# Designing a nanobody against ribonucleotide reductase stimulatory protein

A glutamate juts from a helix of the target, ribonucleotide reductase stimulatory protein from Bacilli, into the starting nanobody's CDR2 loop. Nearby, a target arginine meets CDR3. All structures and binding changes described here come from computation, not experiment.

Target sequence: MLVVYYSLTGNVKEFVSKLKYESLEINSTNPFKRIHRNYVLIAPTYEYEATEPMYEFIECNDIANFKGVIGSGEFNFNEDYIFTAKDISKRYNVPLLADFEKNGSANDVSKIIREIDIIATT

Starting nanobody: QVKLEESGGGLVQAGGSLRLSCAASGRTLSSFVVGWFRQTPGKERELVAAIMRITGMTHYADSVKGRFTISRDNAKSTVYLQMNSLKPEDTAVYYCAALDPTEDPDYWGPGTQVTVSS

Predicted structure:
């Protein structure tokens, strides 16, 4: 399973370094890379304009290969802390697999490895 | 299969406007990511603008932001590039391309020349 991610503050990038999967960072200035393989997306939460590269990446790739989204949130912890991942899950009809804050805890790492392994075998 | 044909190119003075059209036949453009690319002699093609197939979100190269607008008319199977405040450095052959993410060869039009004189 390929882990595709977008990282604005470095938090998601640091989290992905803990997961031991092959990964791909979305390029904010050229997000139009075609990968032709199954992937999950780790999505930070920001205002819509800052997150556009993720939507552009998804639409240049086959939706059938998009297996799920994981939300990264930060601080202000009302019910909207992962709204970008929730929006992606709704727009493209893919599972919201998990969430974490900032660069993630050790428990977050263990949980998310389990979720990715489940999706990879189904 | 889809066939693409660009139109609306030509010669225009700096500060002027042109509207390019990319008409599709065979299939509608609704299932494609559609992009406008441009190429000058001796350089690689560069992405100018794109419009997404599901959300309709648009993308622009930094060099054209605020000046160019991409849009889609699904009823006419046509994608447009409105080019305002044209500069001599916008001079290029402009190509329309359609990407179906489930198919490997992208479809390309033959191109239309845009020349911006100072």
């Amino acid at each position: 399973m390929l882990v595709v991610y977008y990282s604005l503050t470095g938090n998601v990038k640091e989290f992905v370094s803990k997961l031991k999967y092959e990964s791909l960072e979305i390029n904010s200035t050229n997000p139009f890379k075609r990968i032709h393989r199954n992937y999950v997306l780790i999505a930070p939460t920001y205002e819509y304009e800052a997150t556009e590269p993720m939507y552009e990446f998804i639409e240049c790739n086959d939706i059938a290969n998009f297996k799920g989204v994981i939300g990264s949130g930060e601080f202000n912890f009302n019910e909207d802390y992962i709204f970008t991942a929730k929006d992606i899950s709704k727009r493209y009809n893919v599972p919201l697999l998990a969430d974490f804050e900032k660069n993630g805890s050790a428990n977050d790492v263990s949980k998310i490895i389990r979720e990715i392994d489940i999706i990879a075998t189904t | 299969q889809v066939k693409l044909e660009e139109s609306g190119g030509g010669l225009v003075q700096a500060g002027g406007s042109l509207r390019l059209s990319c008409a599709a036949s065979g299939r509608t453009l609704s299932s494609f990511v559609v992009g406008w690319f441009r190429q000058t002699p001796g350089k690689e093609r560069e992405l100018v603008a794109a419009i997404m197939r599901i959300t309709g979100m648009t993308h622009y190269a930094d060099s054209v932001k605020g000046r160019f607008t991409i849009s889609r008319d699904n009823a006419k199977s046509t994608v447009y590039l409105q080019m305002n405040s044209l500069k001599p450095e916008d001079t290029a052959v402009y190509y329309c391309a359609a990407l179906d993410p489930t198919e490997d060869p992208d479809y390309w039009g033959p191109g239309t020349q845009v020349t911006v004189s100072s």

Numbering runs sequentially along each chain rather than by an antibody scheme. Every substitution is made in the nanobody and judged against the running best, initially the starting sequence.

## Design 1

Problem: What does tyrosine in place of Ile54, in CDR2, do?

Solution: It is predicted to impair binding. Isoleucine rests against target Glu59, Ile63 and Tyr92, and its backbone hydrogen-bonds to Glu59. With tyrosine, no reliable binding arrangement emerges, perhaps because the ring is too bulky.

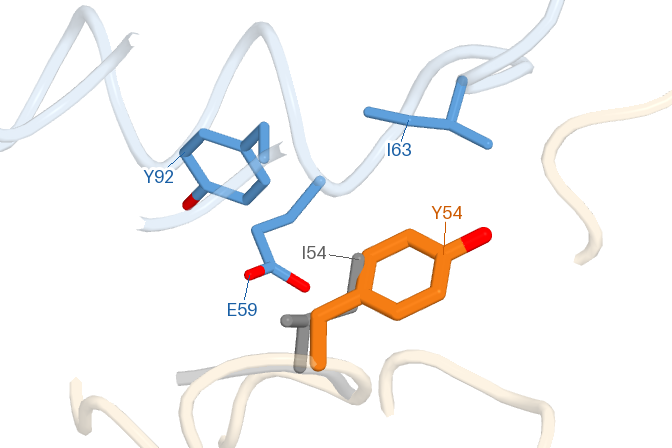
Tyrosine (orange) in place of Ile54 (gray), with target Glu59, Ile63 and Tyr92 (blue). Throughout, dashed lines are the polar contacts of just the one model drawn; some don't hold up in repeat predictions, and the text doesn't count them.

## Design 2

Problem: How does valine in place of Pro101, in CDR3, fare?

Solution: Predicted binding is about the same. Valine keeps proline's contact with target Cys60 and Asn61, though the backbone hydrogen bond to target Arg34 disappears. Another compact, nonpolar side chain seems adequate.

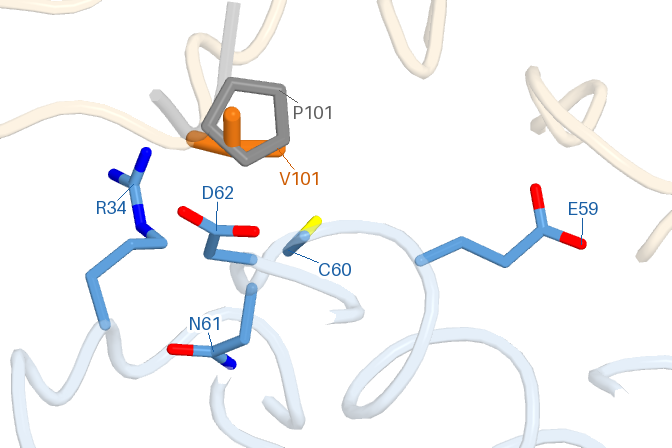
Valine in place of Pro101, with target Arg34, Glu59, Cys60, Asn61 and Asp62.

## Design 3

Problem: What follows from threonine in place of Ile54 plus tyrosine in place of Leu99, in CDR3?

Solution: The pair is predicted to impair binding. Thr54 adds a hydrogen bond to target Glu59 but stops packing against Glu59 and Ile63. Tyr99 keeps leucine's contacts with target Arg34 and Cys60 and hydrogen-bonds to both. Lost nonpolar contact may outweigh the new bonds, but this design cannot separate the substitutions.

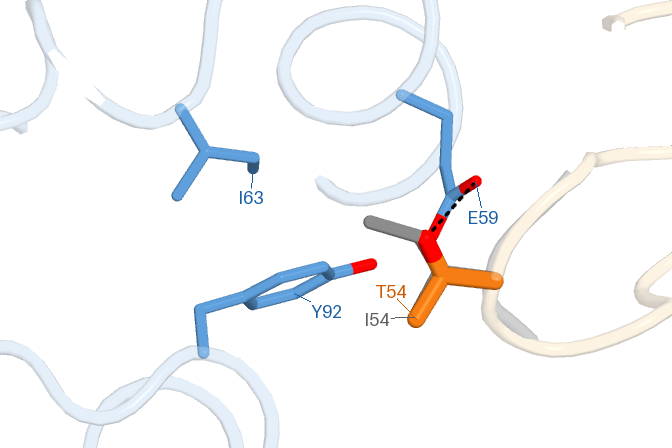
Threonine in place of Ile54, with target Glu59, Ile63 and Tyr92.

## Design 4

Problem: What about serine in place of Thr55, in CDR2, with lysine in place of Pro105, in CDR3?

Solution: Together they are predicted to improve binding, and both enter the running best. Serine keeps threonine's hydrogen bonds to target Glu59 while shedding its packing there. Neither residue at position 105 touches the target steadily. The contacts do not explain the gain, and neither substitution can be credited alone.

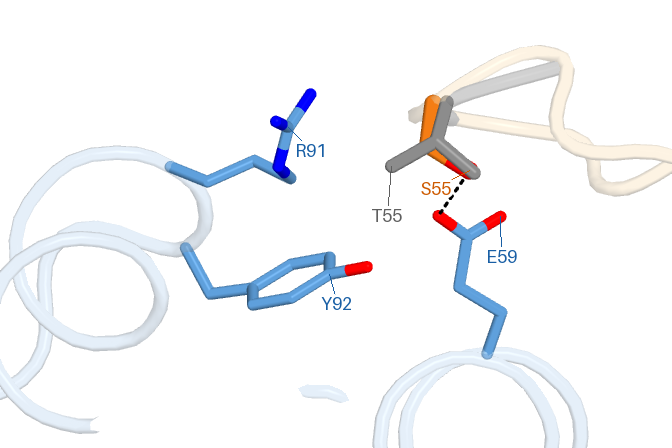
Serine in place of Thr55, with target Glu59, Arg91 and Tyr92.

## Design 5

Problem: Does serine in place of Asp104, in CDR3, matter?

Solution: Modelled binding hardly changes. Aspartate's hydrogen bond to target His36 goes, and serine finds no lasting partner. That bond may be dispensable, or offset by new packing elsewhere.

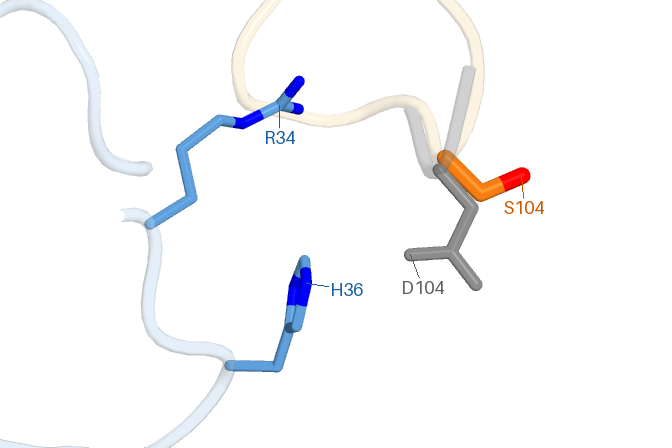
Serine in place of Asp104, with target Arg34 and His36.

## Design 6

Problem: What happens with threonine in place of Val33, in CDR1?

Solution: This is predicted to impair binding severely. Valine lies against target Cys60, whereas the threonine design has no dependable pose. The two are similar in shape, so the likely cost is placing a hydroxyl in a nonpolar contact.

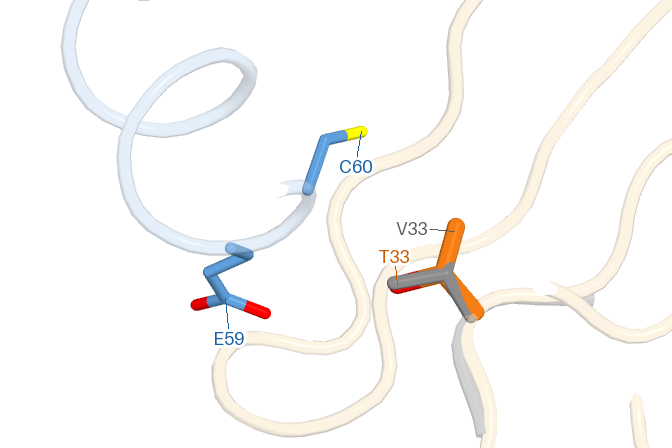
Threonine in place of Val33, with target Glu59 and Cys60.

## Design 7

Problem: How does lysine in place of Pro101 compare?

Solution: Lysine is predicted to impair binding. It still touches target Asn61 but loses Cys60. A long, charged chain probably covers this patch less well than proline or valine.

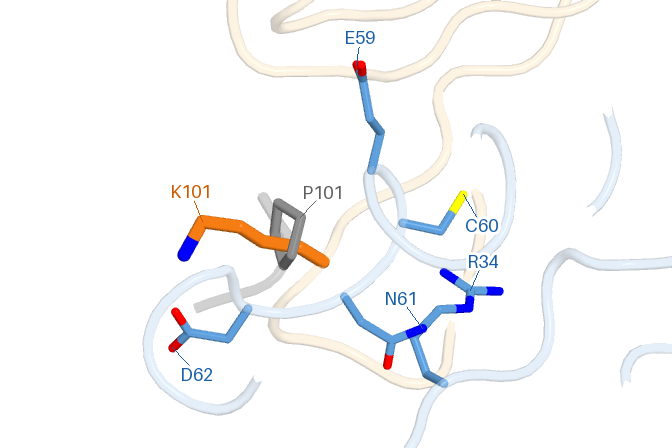
Lysine in place of Pro101, with target Arg34, Glu59, Cys60, Asn61 and Asp62.

## Design 8

Problem: And serine in place of Pro101?

Solution: The prediction is impaired binding. Serine retains contact with target Cys60 and Asn61, but the nanobody's Leu99 loses target Arg34 and Cys60. A small polar residue may support the loop poorly.

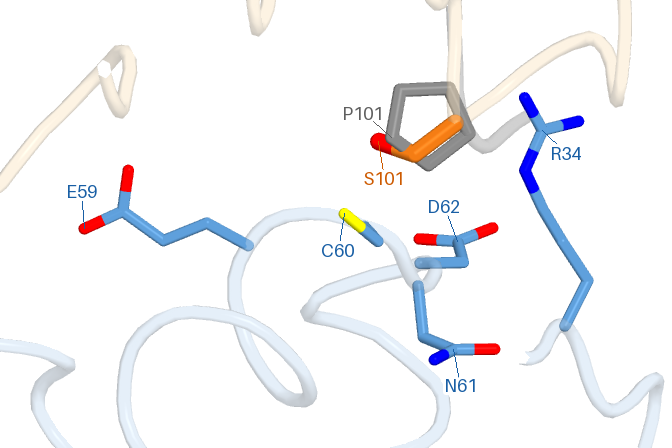
Serine in place of Pro101, with target Arg34, Glu59, Cys60, Asn61 and Asp62.

## Design 9

Problem: What results from threonine in place of Val33 with methionine in place of Pro101?

Solution: The combination is predicted to impair binding greatly. Both original residues touch target Cys60, and without them no trustworthy pose is found. Thr33 alone does likewise, so methionine's effect remains unknown.

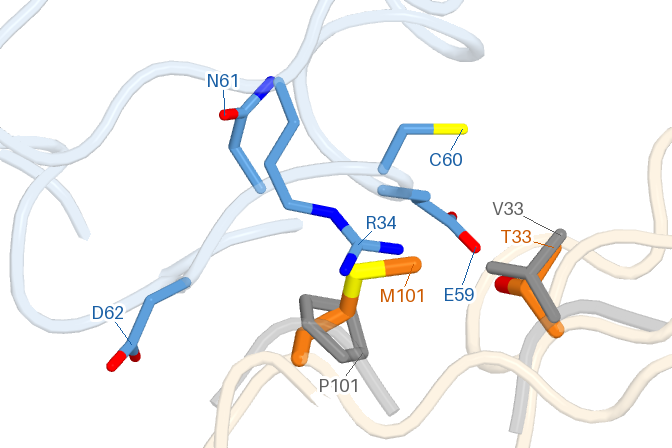
Methionine in place of Pro101 and threonine in place of Val33, with target Arg34, Glu59, Cys60, Asn61 and Asp62.

## Design 10

Problem: What does lysine in place of Arg53, in CDR2, do?

Solution: It leaves predicted binding roughly level. Arginine's hydrogen bonds to the target backbone at Glu59 and Asn61 vanish, while the bond from its own backbone to Glu59 survives. The lost bonds apparently contribute little.

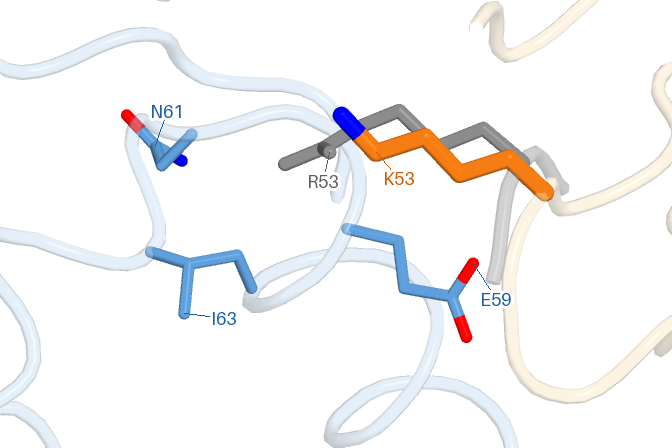
Lysine in place of Arg53, with target Glu59, Asn61 and Ile63.

## Design 11

Problem: How does tyrosine in place of Arg53 fare?

Solution: Tyrosine is predicted to improve binding and joins the running best. It gives up the same bonds as lysine and keeps the same backbone link, but also packs against target Glu59. Its flat ring plausibly covers the glutamate's carbon atoms better.

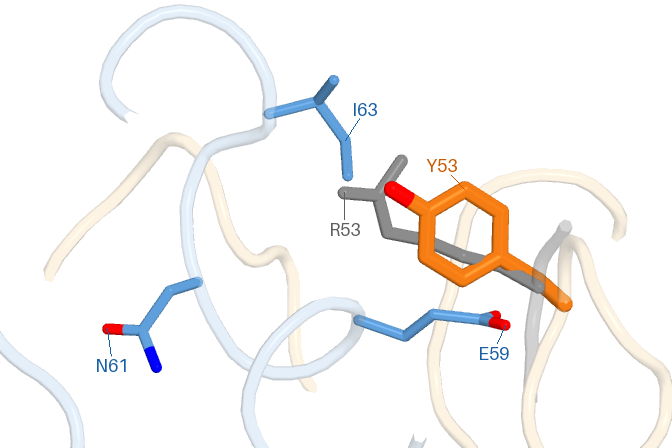
Tyrosine in place of Arg53, with target Glu59, Asn61 and Ile63.

## Design 12

Problem: What about arginine in place of Thr102, in CDR3?

Solution: No clear change in binding is predicted. Both residues touch target Asp62, and despite their opposite charges, arginine and Asp62 form no salt bridge.

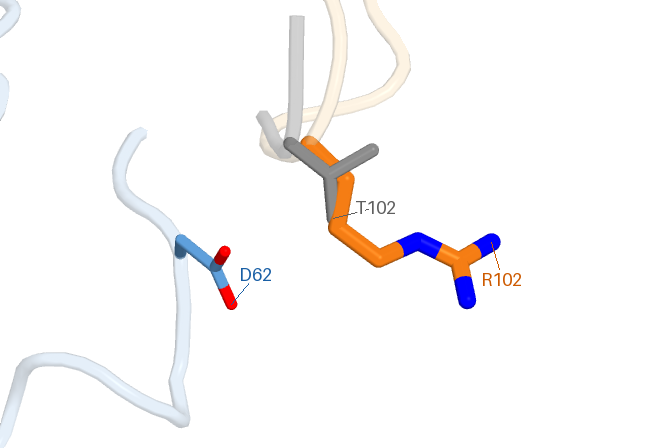
Arginine in place of Thr102, with target Asp62.

## Design 13

Problem: What does tyrosine in place of Leu99 do on its own?

Solution: It is predicted to improve binding and is carried forward. Leucine now only grazes target Arg34, while tyrosine lies against both Arg34 and Cys60, probably filling the space better. This points to Thr54 as the liability in Design 3, although the surrounding sequence has since changed.

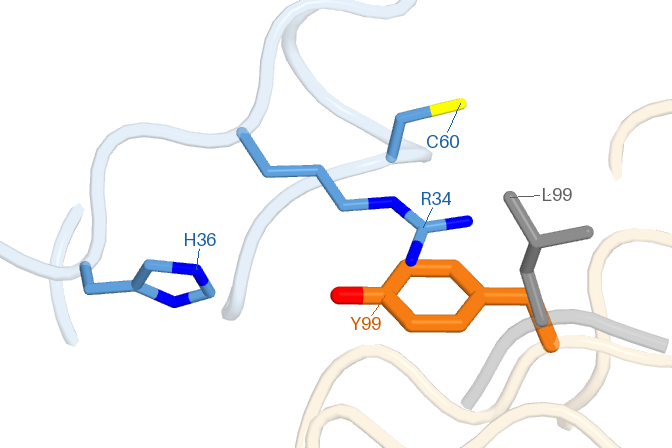
Tyrosine in place of Leu99, with target Arg34, His36 and Cys60.

## Design 14

Problem: What follows from aspartate in place of Ser55 plus methionine in place of Tyr99?

Solution: These are predicted to impair binding sharply, leaving no credible pose. Serine hydrogen-bonds to target Glu59 and touches Arg91, while tyrosine covers target Arg34 and Cys60. Aspartate may repel Glu59 and methionine lacks the ring, but their effects cannot be separated.

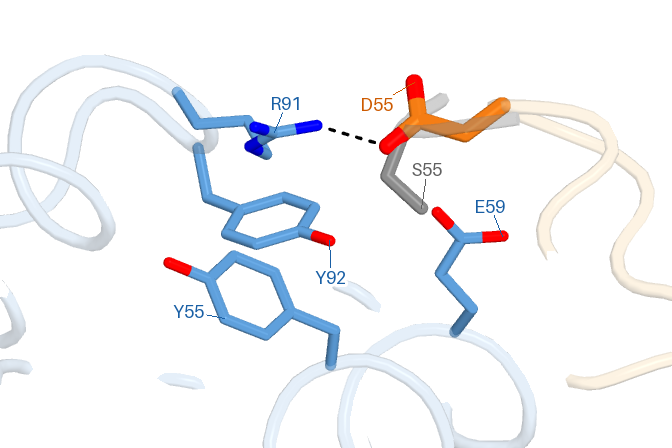
Aspartate in place of Ser55, with target Tyr55, Glu59, Arg91 and Tyr92.

## Design 15

Problem: How does glutamate in place of Tyr53 compare?

Solution: Glutamate is predicted to impair binding. The backbone bond to target Glu59 remains, but the packing on it goes, and the nanobody's Ile54 loses target Ile63. Since lysine also lacks that packing, repulsion between like charges may contribute but is not needed to explain the loss.

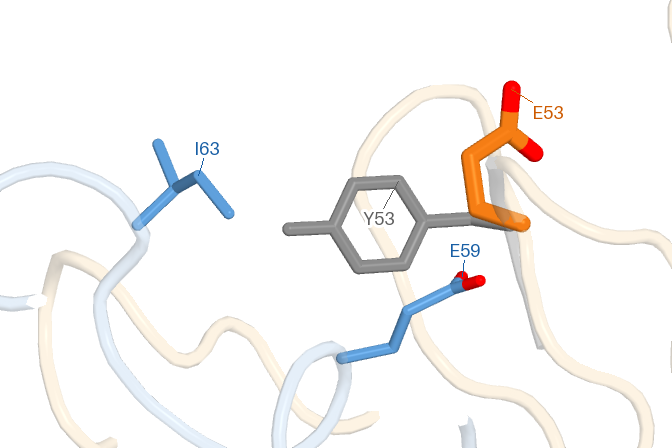
Glutamate in place of Tyr53, with target Glu59 and Ile63.

## Design 16

Problem: What happens with tryptophan in place of Tyr99?

Solution: Binding is expected to be impaired. Tryptophan still touches target Arg34 and Cys60, but the nanobody's Val33 loses target Glu59. The larger ring may nudge its neighbours out of position.

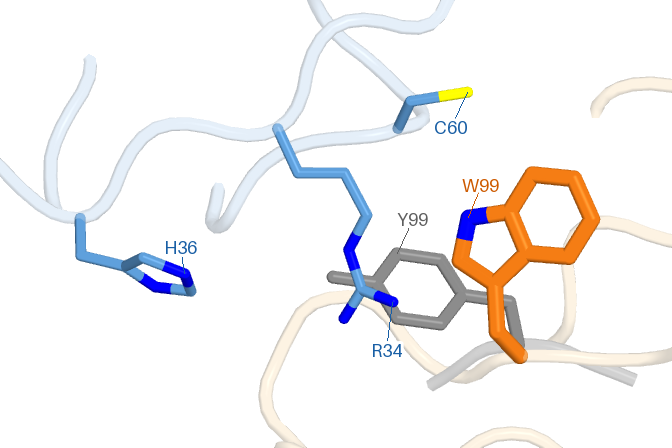
Tryptophan in place of Tyr99, with target Arg34, His36 and Cys60.

## Design 17

Problem: What does tyrosine in place of Asp106, in CDR3, do?

Solution: It is predicted to impair binding heavily. Aspartate's salt bridge with target Arg34 is lost, and the new tyrosine makes no stable contact. The nanobody's Tyr99 also leaves target Cys60, suggesting that the charge pair helps position CDR3.

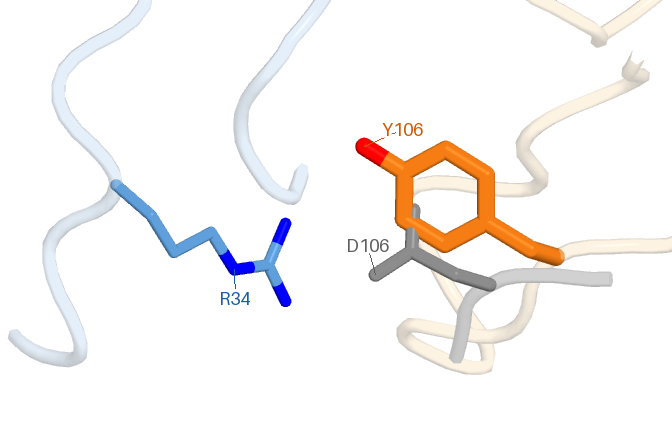
Tyrosine in place of Asp106, with target Arg34.

## Design 18

Problem: What about tryptophan in place of Tyr53 with phenylalanine in place of Ile54?

Solution: A large impairment in binding is predicted. Trp53 keeps its contacts with target Glu59 and adds a hydrogen bond to that residue's backbone. Phe54 still touches target Arg91 and Tyr92 but no longer packs against Glu59 or Ile63, and the nanobody shifts. Crowding at position 54 would fit Design 1, though tryptophan may share responsibility.

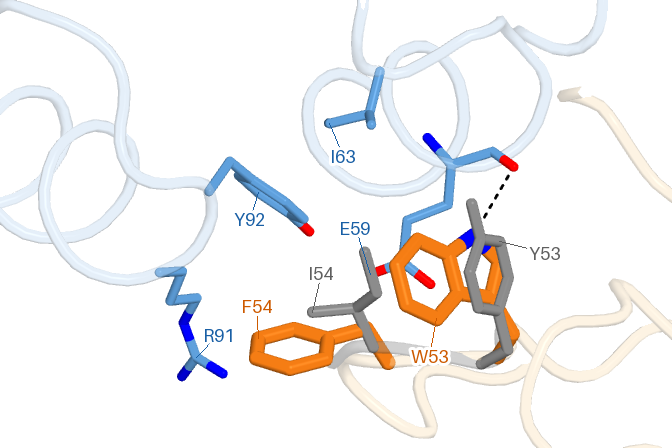
Phenylalanine in place of Ile54 and tryptophan in place of Tyr53, with target Glu59, Ile63, Arg91 and Tyr92.

## Design 19

Problem: How does isoleucine in place of Tyr99 fare?

Solution: Isoleucine is predicted to impair binding greatly. It keeps target Arg34 but misses Cys60, and new backbone bonds from CDR3 to Arg34 do not compensate. Its shorter, branched chain probably cannot span both residues as tyrosine does.

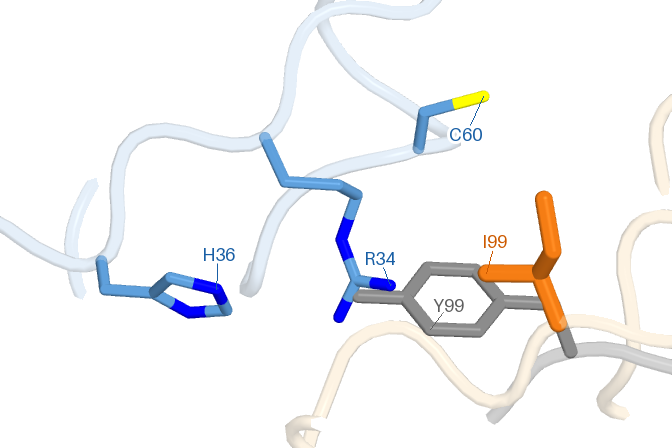
Isoleucine in place of Tyr99, with target Arg34, His36 and Cys60.

## What this target wants

Design 13 is the overall best, with a confidently modelled interface and far better predicted binding than the start. It carries Tyr53, Ser55, Tyr99 and Lys105.

Final nanobody: QVKLEESGGGLVQAGGSLRLSCAASGRTLSSFVVGWFRQTPGKERELVAAIMYISGMTHYADSVKGRFTISRDNAKSTVYLQMNSLKPEDTAVYYCAAYDPTEDKDYWGPGTQVTVSS

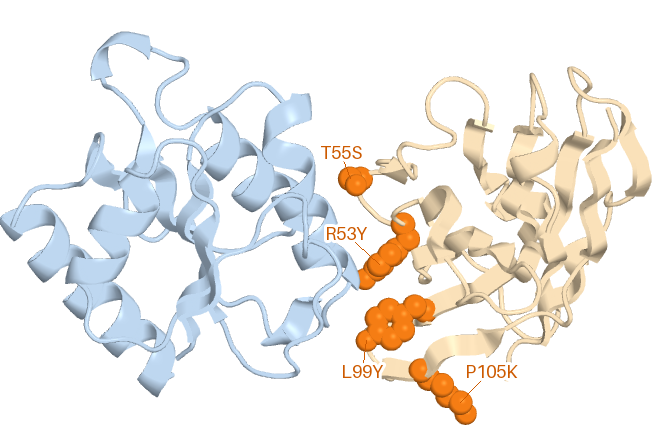
The final complex, with the target pale blue, the nanobody pale orange and the changed side chains as orange spheres.

Around target Glu59, the predictions favor backbone hydrogen bonds from CDR2, tyrosine at nanobody position 53 and isoleucine at 54, which also reaches target Ile63 and Tyr92. They favor a small hydroxyl residue at 55, though serine's benefit is seen only alongside Lys105.

Around target Cys60, they favor valine at nanobody position 33 and compact, nonpolar proline or valine at 101. Tyrosine at 99 links this patch to target Arg34, which needs its salt bridge with the nanobody's Asp106. Nanobody positions 102 and 104 tolerate the substitutions tried.

The predictions argue against polar residues at nanobody positions 33 and 101, rings or threonine at 54, acidic side chains beside target Glu59, tryptophan or isoleucine at 99, and removing the negative charge at 106.